The binder covered a patch of endoribonuclease YbeY from Eubacteriales that ran from the N-terminal strand, across the face of a sheet, to a largely hydrophobic loop region with acidic residues nearby. It was an 89-residue minibinder that set its helices against this surface and laid its C-terminal tail along the strand.

Target sequence: MKHAIYFQNRQKVVSITPAIRALVRRAVAETLREEAFPHPAEISVSFVDSEEIHALNLSYRGKDKPTDVLSFPMAREEEAGDIDPGNGAVLLGDIVICAEKAISQAQEYGHSPEREFAFLAVHSTLHLLGYDHESAAEDEVYMNQTQEKILTKIGATRT

Starting binder: MTKELLEKLFESLMENKEKILEEVKEQGGTALSLLLKEKEEEFVKKNKDIVSEKELIKAFLIFMKEVKKRFRELAEEKYGIDDDKEDSN

Predicted starting complex, target first:
Amino acid sequence: MKHAIYFQNRQKVVSITPAIRALVRRAVAETLREEAFPHPAEISVSFVDSEEIHALNLSYRGKDKPTDVLSFPMAREEEAGDIDPGNGAVLLGDIVICAEKAISQAQEYGHSPEREFAFLAVHSTLHLLGYDHESAAEDEVYMNQTQEKILTKIGATRT
Amino acid sequence: MTKELLEKLFESLMENKEKILEEVKEQGGTALSLLLKEKEEEFVKKNKDIVSEKELIKAFLIFMKEVKKRFRELAEEKYGIDDDKEDSN
Repeated sequence: MKHAIYFQNRQKVVSITPAIRALVRRAVAETLREEAFPHPAEISVSFVDSEEIHALNLSYRGKDKPTDVLSFPMAREEEAGDIDPGNGAVLLGDIVICAEKAISQAQEYGHSPEREFAFLAVHSTLHLLGYDHESAAEDEVYMNQTQEKILTKIGATRT
Repeated sequence: MTKELLEKLFESLMENKEKILEEVKEQGGTALSLLLKEKEEEFVKKNKDIVSEKELIKAFLIFMKEVKKRFRELAEEKYGIDDDKEDSN
């Protein structure tokens, strides 16, 4: 099954290497495969600086602070299941990753930048699929287990 | 009827394409996505008494995909920006 994953690098503070993009692509695709998403999906992934994600977080979440990632779902999971797959990919949504925050979190947690970008990609894809670890405790456990499984499978382990 | 309404909305977006393209350049594709979510809410509110909300949302999701494709093409034409598209597996 082919998914359409669009990348935009909108910041210059952190080098978004081909290796980072390739791993993020695998992270998104493996998350969709692991969750058995039944359609080709369209997803955009943007790499932004702290200032841009701060502005997005304020404008669209009402939070006056930077964050590490934002997810903007376009399809509801229920409605995505009703779409005829013969007519094209389902527009799943947008992922916005703060590149600076990914680097600082990788340093703080003691793992590679690549792993942190991949983690944020898996985490945000699960959110696009409707999981919410803040309002459903069973989602938190499932998300944590599933994220580690996927990261291991794509080779983005701590070691 | 739903198709005709969405065709009129498409024409309205195209009449404003330069402003929309400028916002996409300045704020990224998320600007278009959020504009389209706003238009979806208006579309559903205006038509839910005639067509089921589920059918309106499904039709609009397909429409959003088509609009996003069109504006990616327009942005490439105007700014020379190639989005890096990649198939999975």

The structures were modelled and the binding outcomes predicted from them, so nothing here was measured. Each trial was built on, and compared with, the best design up to that point, called the reference.

## Trial 1: Ser33, Leu61 and Asp84

The binder received Ser33→Asp, Leu61→Pro and Asp84→His together. Ser33 had hydrogen-bonded to target Asp94, Leu61 had rested on target Met74, Ala75 and Ile83, and Asp84 had paired backbones with target Phe7. The variant was predicted to bind far worse and could not be placed reliably. Repulsion from Asp94 and a proline disrupting helix 3 were both plausible causes, but neither was isolated.

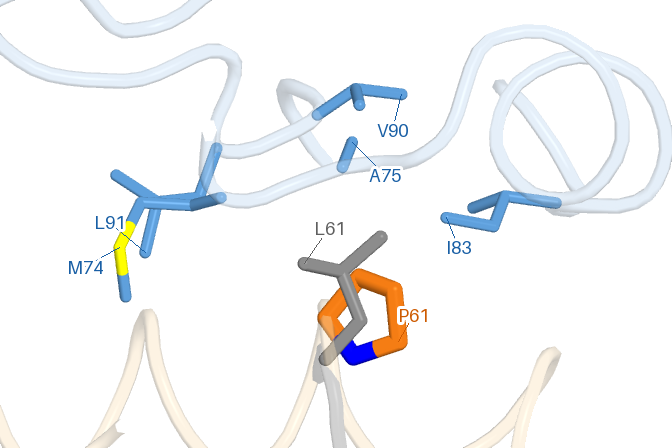
Leu61→Pro laid onto the reference pose, with the old side chain gray, the new one orange, and target residues including Met74, Ala75 and Ile83 blue. Only one of the repeated predictions is pictured each time, with dashes for its possible hydrogen bonds; the text goes by what most predictions agree on, which may be fewer bonds.

## Trial 2: Lys54

Lys54→Asn replaced a helix 3 residue that formed a salt bridge with target Asp82. Predicted binding was far worse, with no dependable pose. A short, neutral amide probably could not stand in for lysine beside this acidic stretch.

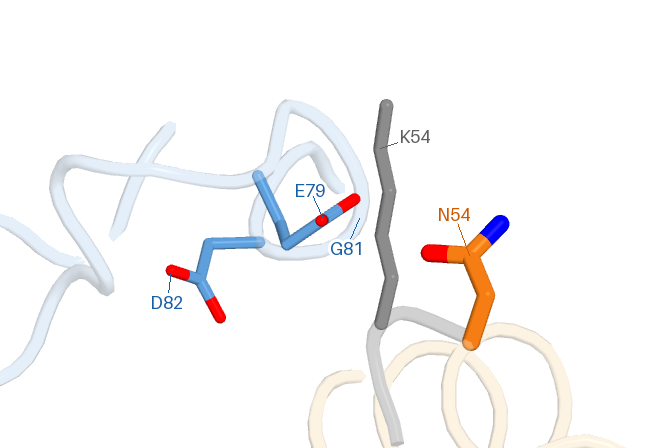
Lys54→Asn beside target Glu79, Gly81 and Asp82.

## Trial 3: Glu26, Lys68 and Asp83

This trial combined Glu26→Met, Lys68→Ala and Asp83→Ile. The Glu26 backbone had hydrogen-bonded to target Arg10, Lys68 had lain against target Leu91 and salt-bridged Asp94, and Asp83 had grazed the target's N-terminal strand. Together they were predicted to bind far worse, and the pose was uncertain. Losing the Lys68 contacts was the likeliest cause, though the other mutations could have contributed.

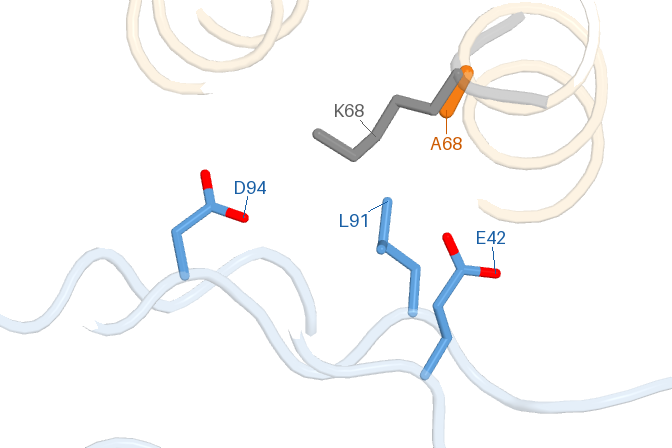
Lys68→Ala laid onto the reference pose, with target Glu42, Leu91 and Asp94.

## Trial 4: Gly28

Gly28→Leu added a side chain in the loop before helix 2, where glycine had brushed target Gln8 and Arg10. The result was worse predicted binding and no reliable placement. The turn may have needed glycine's flexibility or small size.

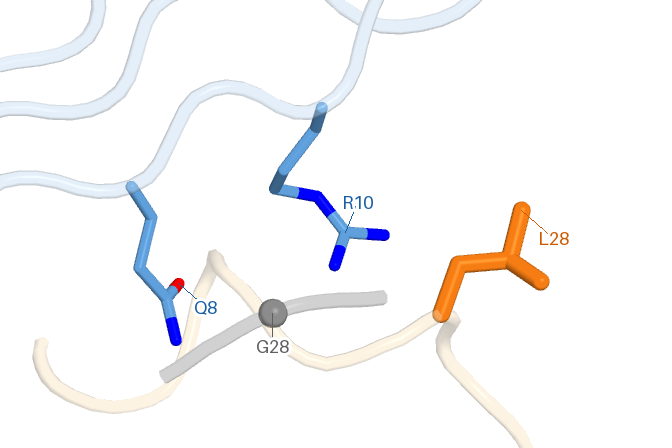
Gly28→Leu overlaid on the reference pose, near target Gln8 and Arg10.

## Trial 5: Leu61

Leu61→Tyr put an aromatic ring where leucine had nestled against target Met74, Ala75 and Ile83. This variant was predicted to bind worse. Its contacts could not be read with confidence, but tyrosine was possibly too bulky for that hydrophobic hollow.

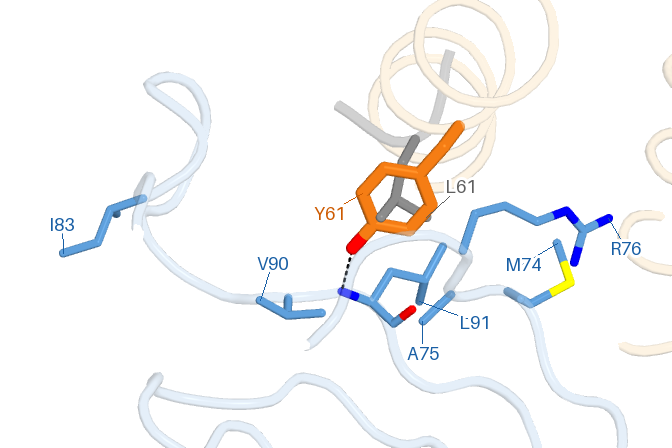
Leu61→Tyr among target Met74, Ala75, Ile83 and Leu91.

## Trial 6: Leu61

Leu61→Val presented a smaller side chain to the same target residues. It too was predicted to bind worse, without a trustworthy pose. Valine is shorter and less suited to a helix, so the site seemed to need leucine's shape as well as its hydrophobicity.

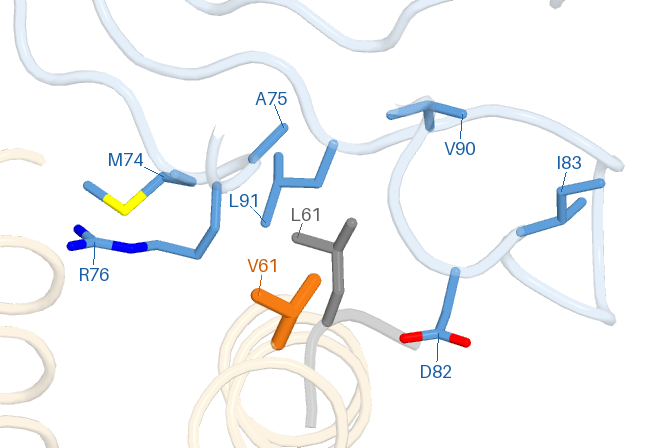
Leu61→Val among target Met74, Ala75, Ile83 and Leu91.

## Trial 7: Asp83

Asp83→Phe changed a tail residue that had only skimmed target Tyr6, Phe7 and Gln8. The design was predicted to bind far better and became the reference. Phe83 lay against target Gln8. Elsewhere, the binder's Gly29 backbone gained a hydrogen bond to that same glutamine, Thr30 bonded to target Asp94, and Asp84 settled against target Arg21. The ring probably covered the strand's surface better than a water-loving carboxylate could, steadying the surrounding contacts.

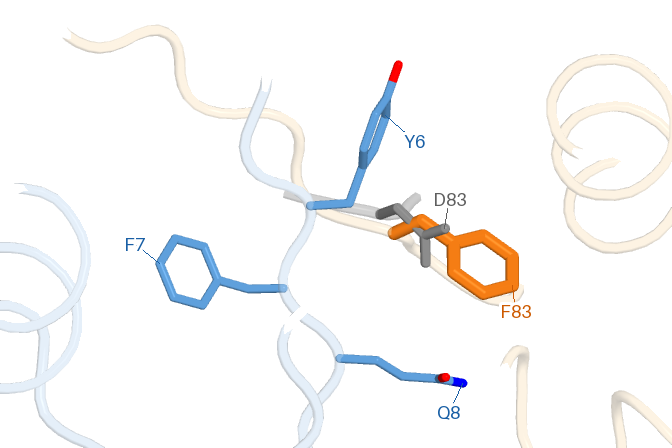
Asp83→Phe beside target Tyr6, Phe7 and Gln8.

## Trial 8: Ser88

Near the tail's tip, Ser88→Lys replaced a residue that paired backbones with target His3 and touched target Arg25. Predicted binding was about the same, so serine stayed. Lys88 found no lasting partner, and binder Asp84 and Glu86 lost contacts with target Arg21. The tip apparently contributed little.

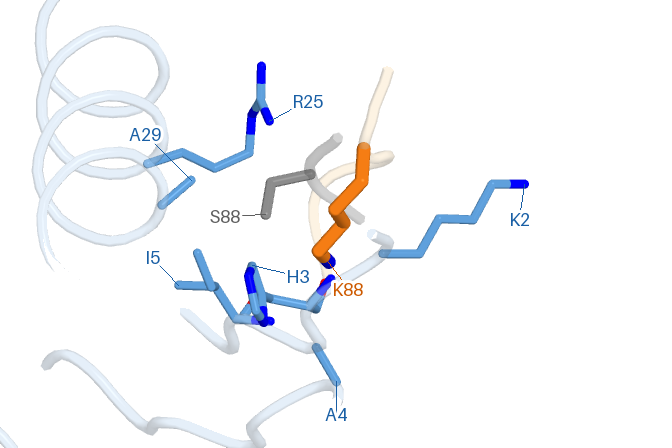
Ser88→Lys near target His3, Ile5 and Arg25.

## Trial 9: Leu61

Leu61→Trp enlarged a side chain that, in the current reference, contacted target Met74, Ala75, Ile83 and Leu91. The prediction was for far worse binding. Tryptophan reached target Val90 but left Met74, and the hydrogen bonds from binder Gly29 to target Gln8 and from binder Arg72 to target Tyr6 disappeared. The large ring may have nudged the binder out of position, consistent with a site sized for leucine.

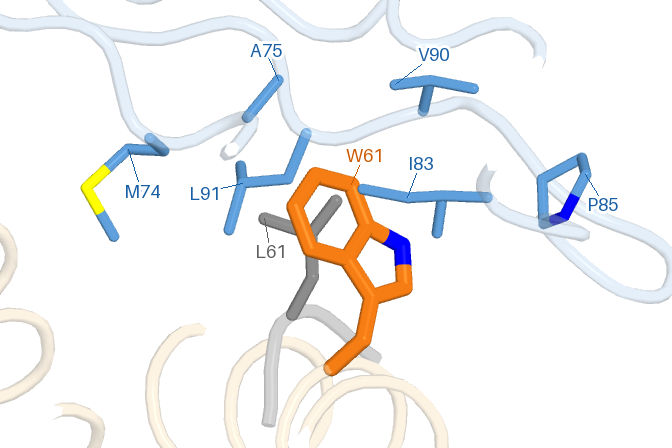
Leu61→Trp among target Met74, Ala75, Ile83, Val90 and Leu91.

## Trial 10: Asp84

Asp84→Asn removed the charge from a tail residue that paired backbones with target Phe7 and salt-bridged target Arg21. Despite the similar shape, it was predicted to bind far worse, and no clear pose emerged. Since asparagine can make the same backbone bond, the charge probably mattered.

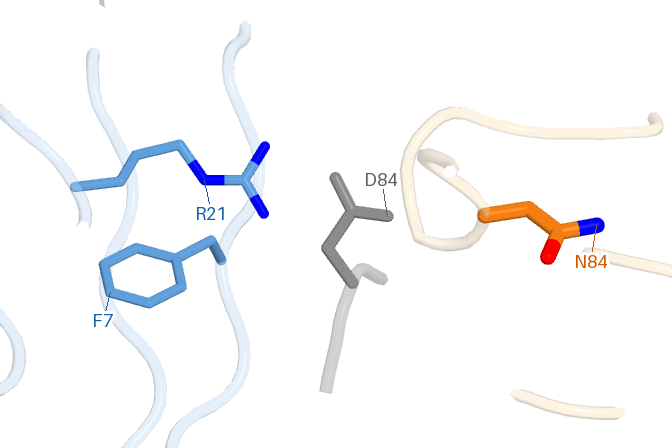
Asp84→Asn laid onto the reference pose, with target Phe7 and Arg21.

## Trial 11: Ile81

Ile81→Thr made a tail residue at the fringe of target Gln8 smaller and more polar. Binding was predicted to be worse. Threonine remained just as peripheral, while binder Gly29 lost its bond to Gln8 and binder Lys54 gained packing against target Asp82. The local contacts did not explain the decline.

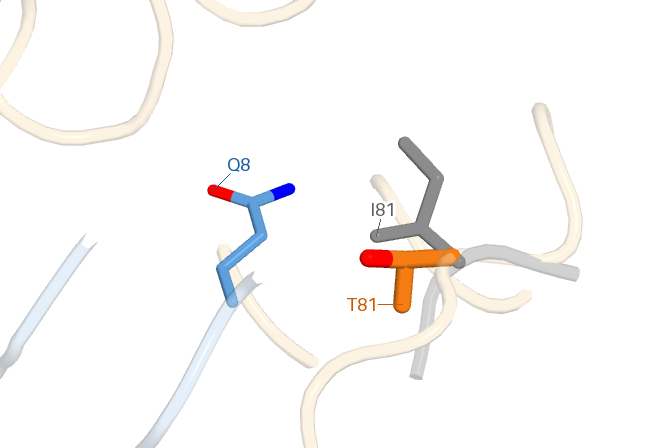
Ile81→Thr near target Gln8.

## Trial 12: Ser88

Ser88→Leu put a hydrophobic residue where serine had met target His3 and Arg25. Predicted binding was essentially unchanged, and the reference stood. Leu88 merely grazed target Ile5, while binder Met64 gained contact with target Leu91 and binder Lys85 left target Ala4. This again suggested a tolerant position.

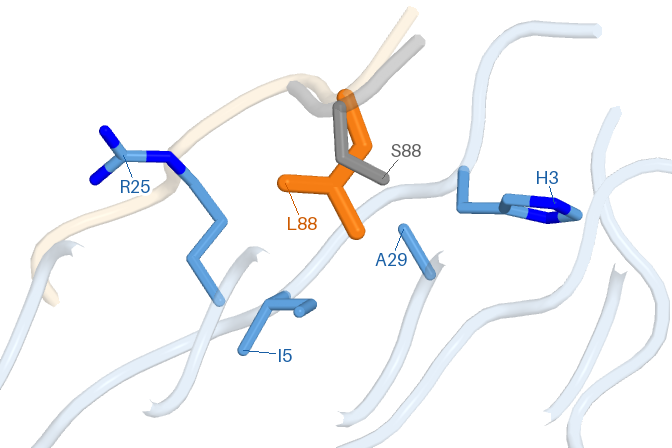
Ser88→Leu near target His3, Ile5 and Arg25.

## Trial 13: Arg72

In helix 3, Arg72→Phe replaced a side chain that leaned on and hydrogen-bonded to target Tyr6 and salt-bridged target Glu42. The variant was predicted to bind far worse and had no convincing pose. A phenyl ring can offer packing but neither polar interaction, which likely explained the loss.

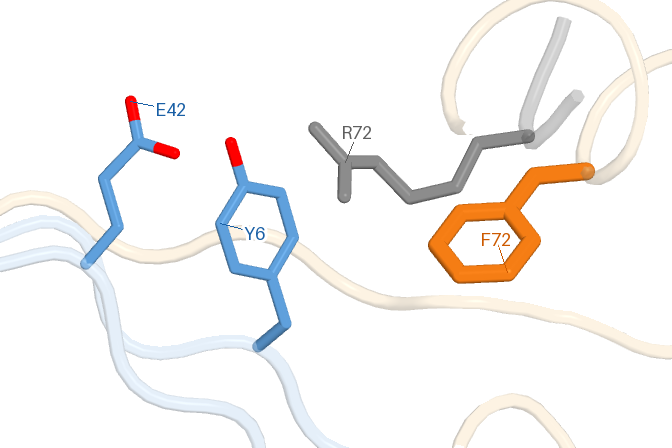
Arg72→Phe beside target Tyr6 and Glu42.

## Trial 14: Lys65

Lys65→Glu reversed a charge in helix 3, where lysine had touched target Ala89 and Leu91 and hydrogen-bonded to the Ala89 backbone. It was predicted to bind about as well as the reference and was not kept. Glu65 still touched Leu91 but sat near the like-charged target Glu42, and some contacts with target Gln8 and Arg21 were lost. The contacts did not explain this tolerance, unless packing mattered more here than charge.

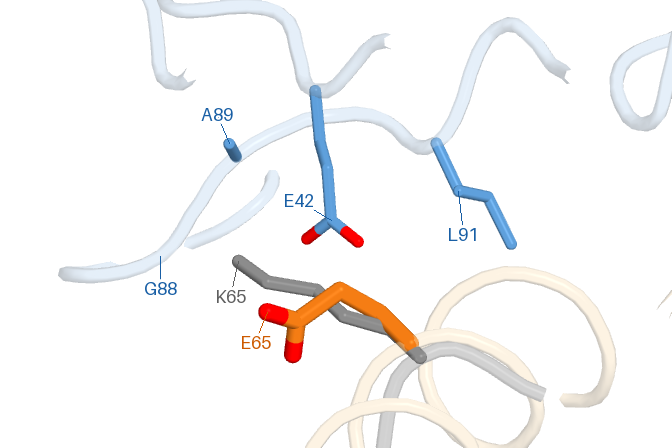
Lys65→Glu near target Glu42, Ala89 and Leu91.

## Trial 15: Thr30, Leu34 and Lys85

Thr30→Ile and Leu34→Phe in helix 2 came with Lys85→Asn in the tail. Thr30 had touched target Phe72 and hydrogen-bonded to Asp94, Leu34 had rested on target Tyr60 and Phe72, and Lys85 on target Ala4 and Tyr6. The combination was predicted to bind better, and all three mutations entered the reference.

Ile30 contacted target Leu56 and Phe72, Phe34 kept leucine's aromatic partners, and Asn85 had no persistent contact. Hydrogen bonds appeared to target Arg10 and Tyr60, while others to target Gln8 and Ile5 vanished. Fuller hydrophobic packing by helix 2 was a plausible reason, but no single mutation could be credited.

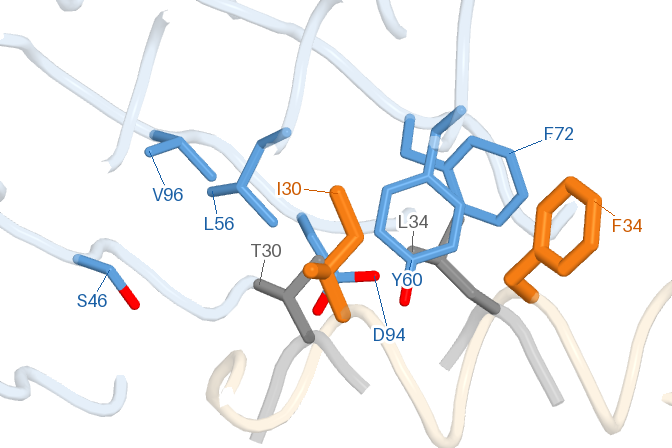
Thr30→Ile and Leu34→Phe with target Leu56, Tyr60, Phe72 and Asp94.

## Trial 16: Gly29

Gly29→Gln added a polar side chain at the start of helix 2, where glycine now made only light contact with target Gln8. Predicted binding was better, and the mutation was kept. Gln29 hydrogen-bonded to the backbones of target Tyr6 and Val45 and to target Ser46, lay against Ser44, and bonded through its own backbone to Gln8. Binder Phe34, Met64 and Phe83 gained packing, although the recently formed bonds to target Arg10 and Tyr60 were lost. Glutamine's amide both donates and accepts hydrogen bonds, which probably suited the sheet's exposed polar groups.

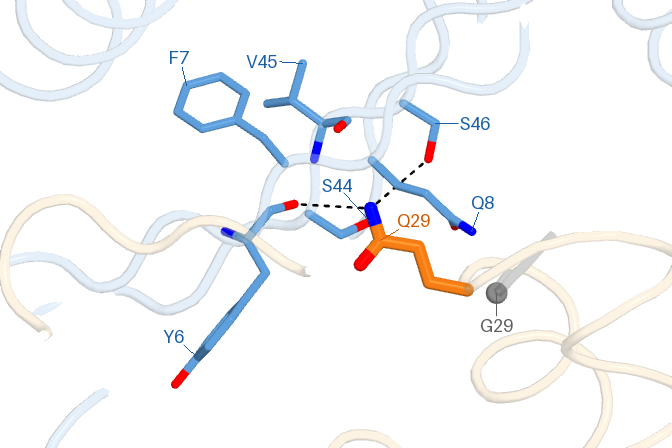
Gly29→Gln with target Tyr6, Gln8, Ser44, Val45 and Ser46.

## The resulting design

The trial 16 variant was the best overall and was predicted to bind far better than the start, with a confidently modelled interface. It carried Gly29→Gln, Thr30→Ile, Leu34→Phe, Asp83→Phe and Lys85→Asn.

Final binder: MTKELLEKLFESLMENKEKILEEVKEQGQIALSFLLKEKEEEFVKKNKDIVSEKELIKAFLIFMKEVKKRFRELAEEKYGIDFDNEDSN

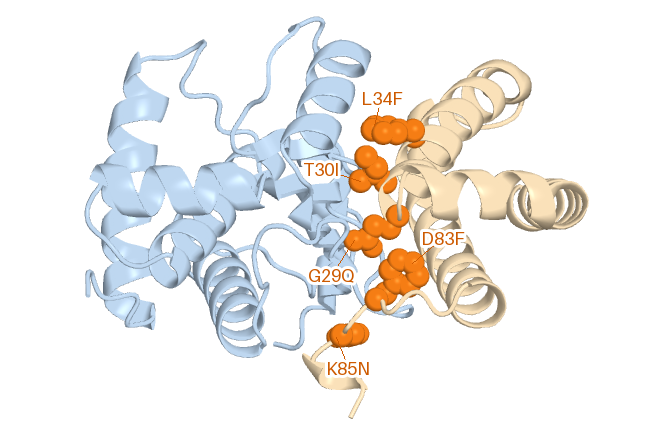
The whole final complex, with the target pale blue, the binder pale orange, and side chains that differ from the start as orange spheres.

Along the target's N-terminal strand and sheet, the predictions favored an aromatic ring at binder position 83, a carboxylate at 84 facing target Arg21, and glutamine at 29. In helix 3 they favored leucine at 61 and positive side chains at 54 and 72, although Lys54 made no clear contact in the final model. Support for hydrophobic residues at 30 and 34, and for binder Ser33 and Lys68 beside target Asp94, came only from combined mutations. Binder positions 65 and 88 tolerated what was tried. The predictions argued against resizing Leu61, adding bulk at Gly28, making Ile81 smaller and polar, or removing the charges at 54, 72 and 84.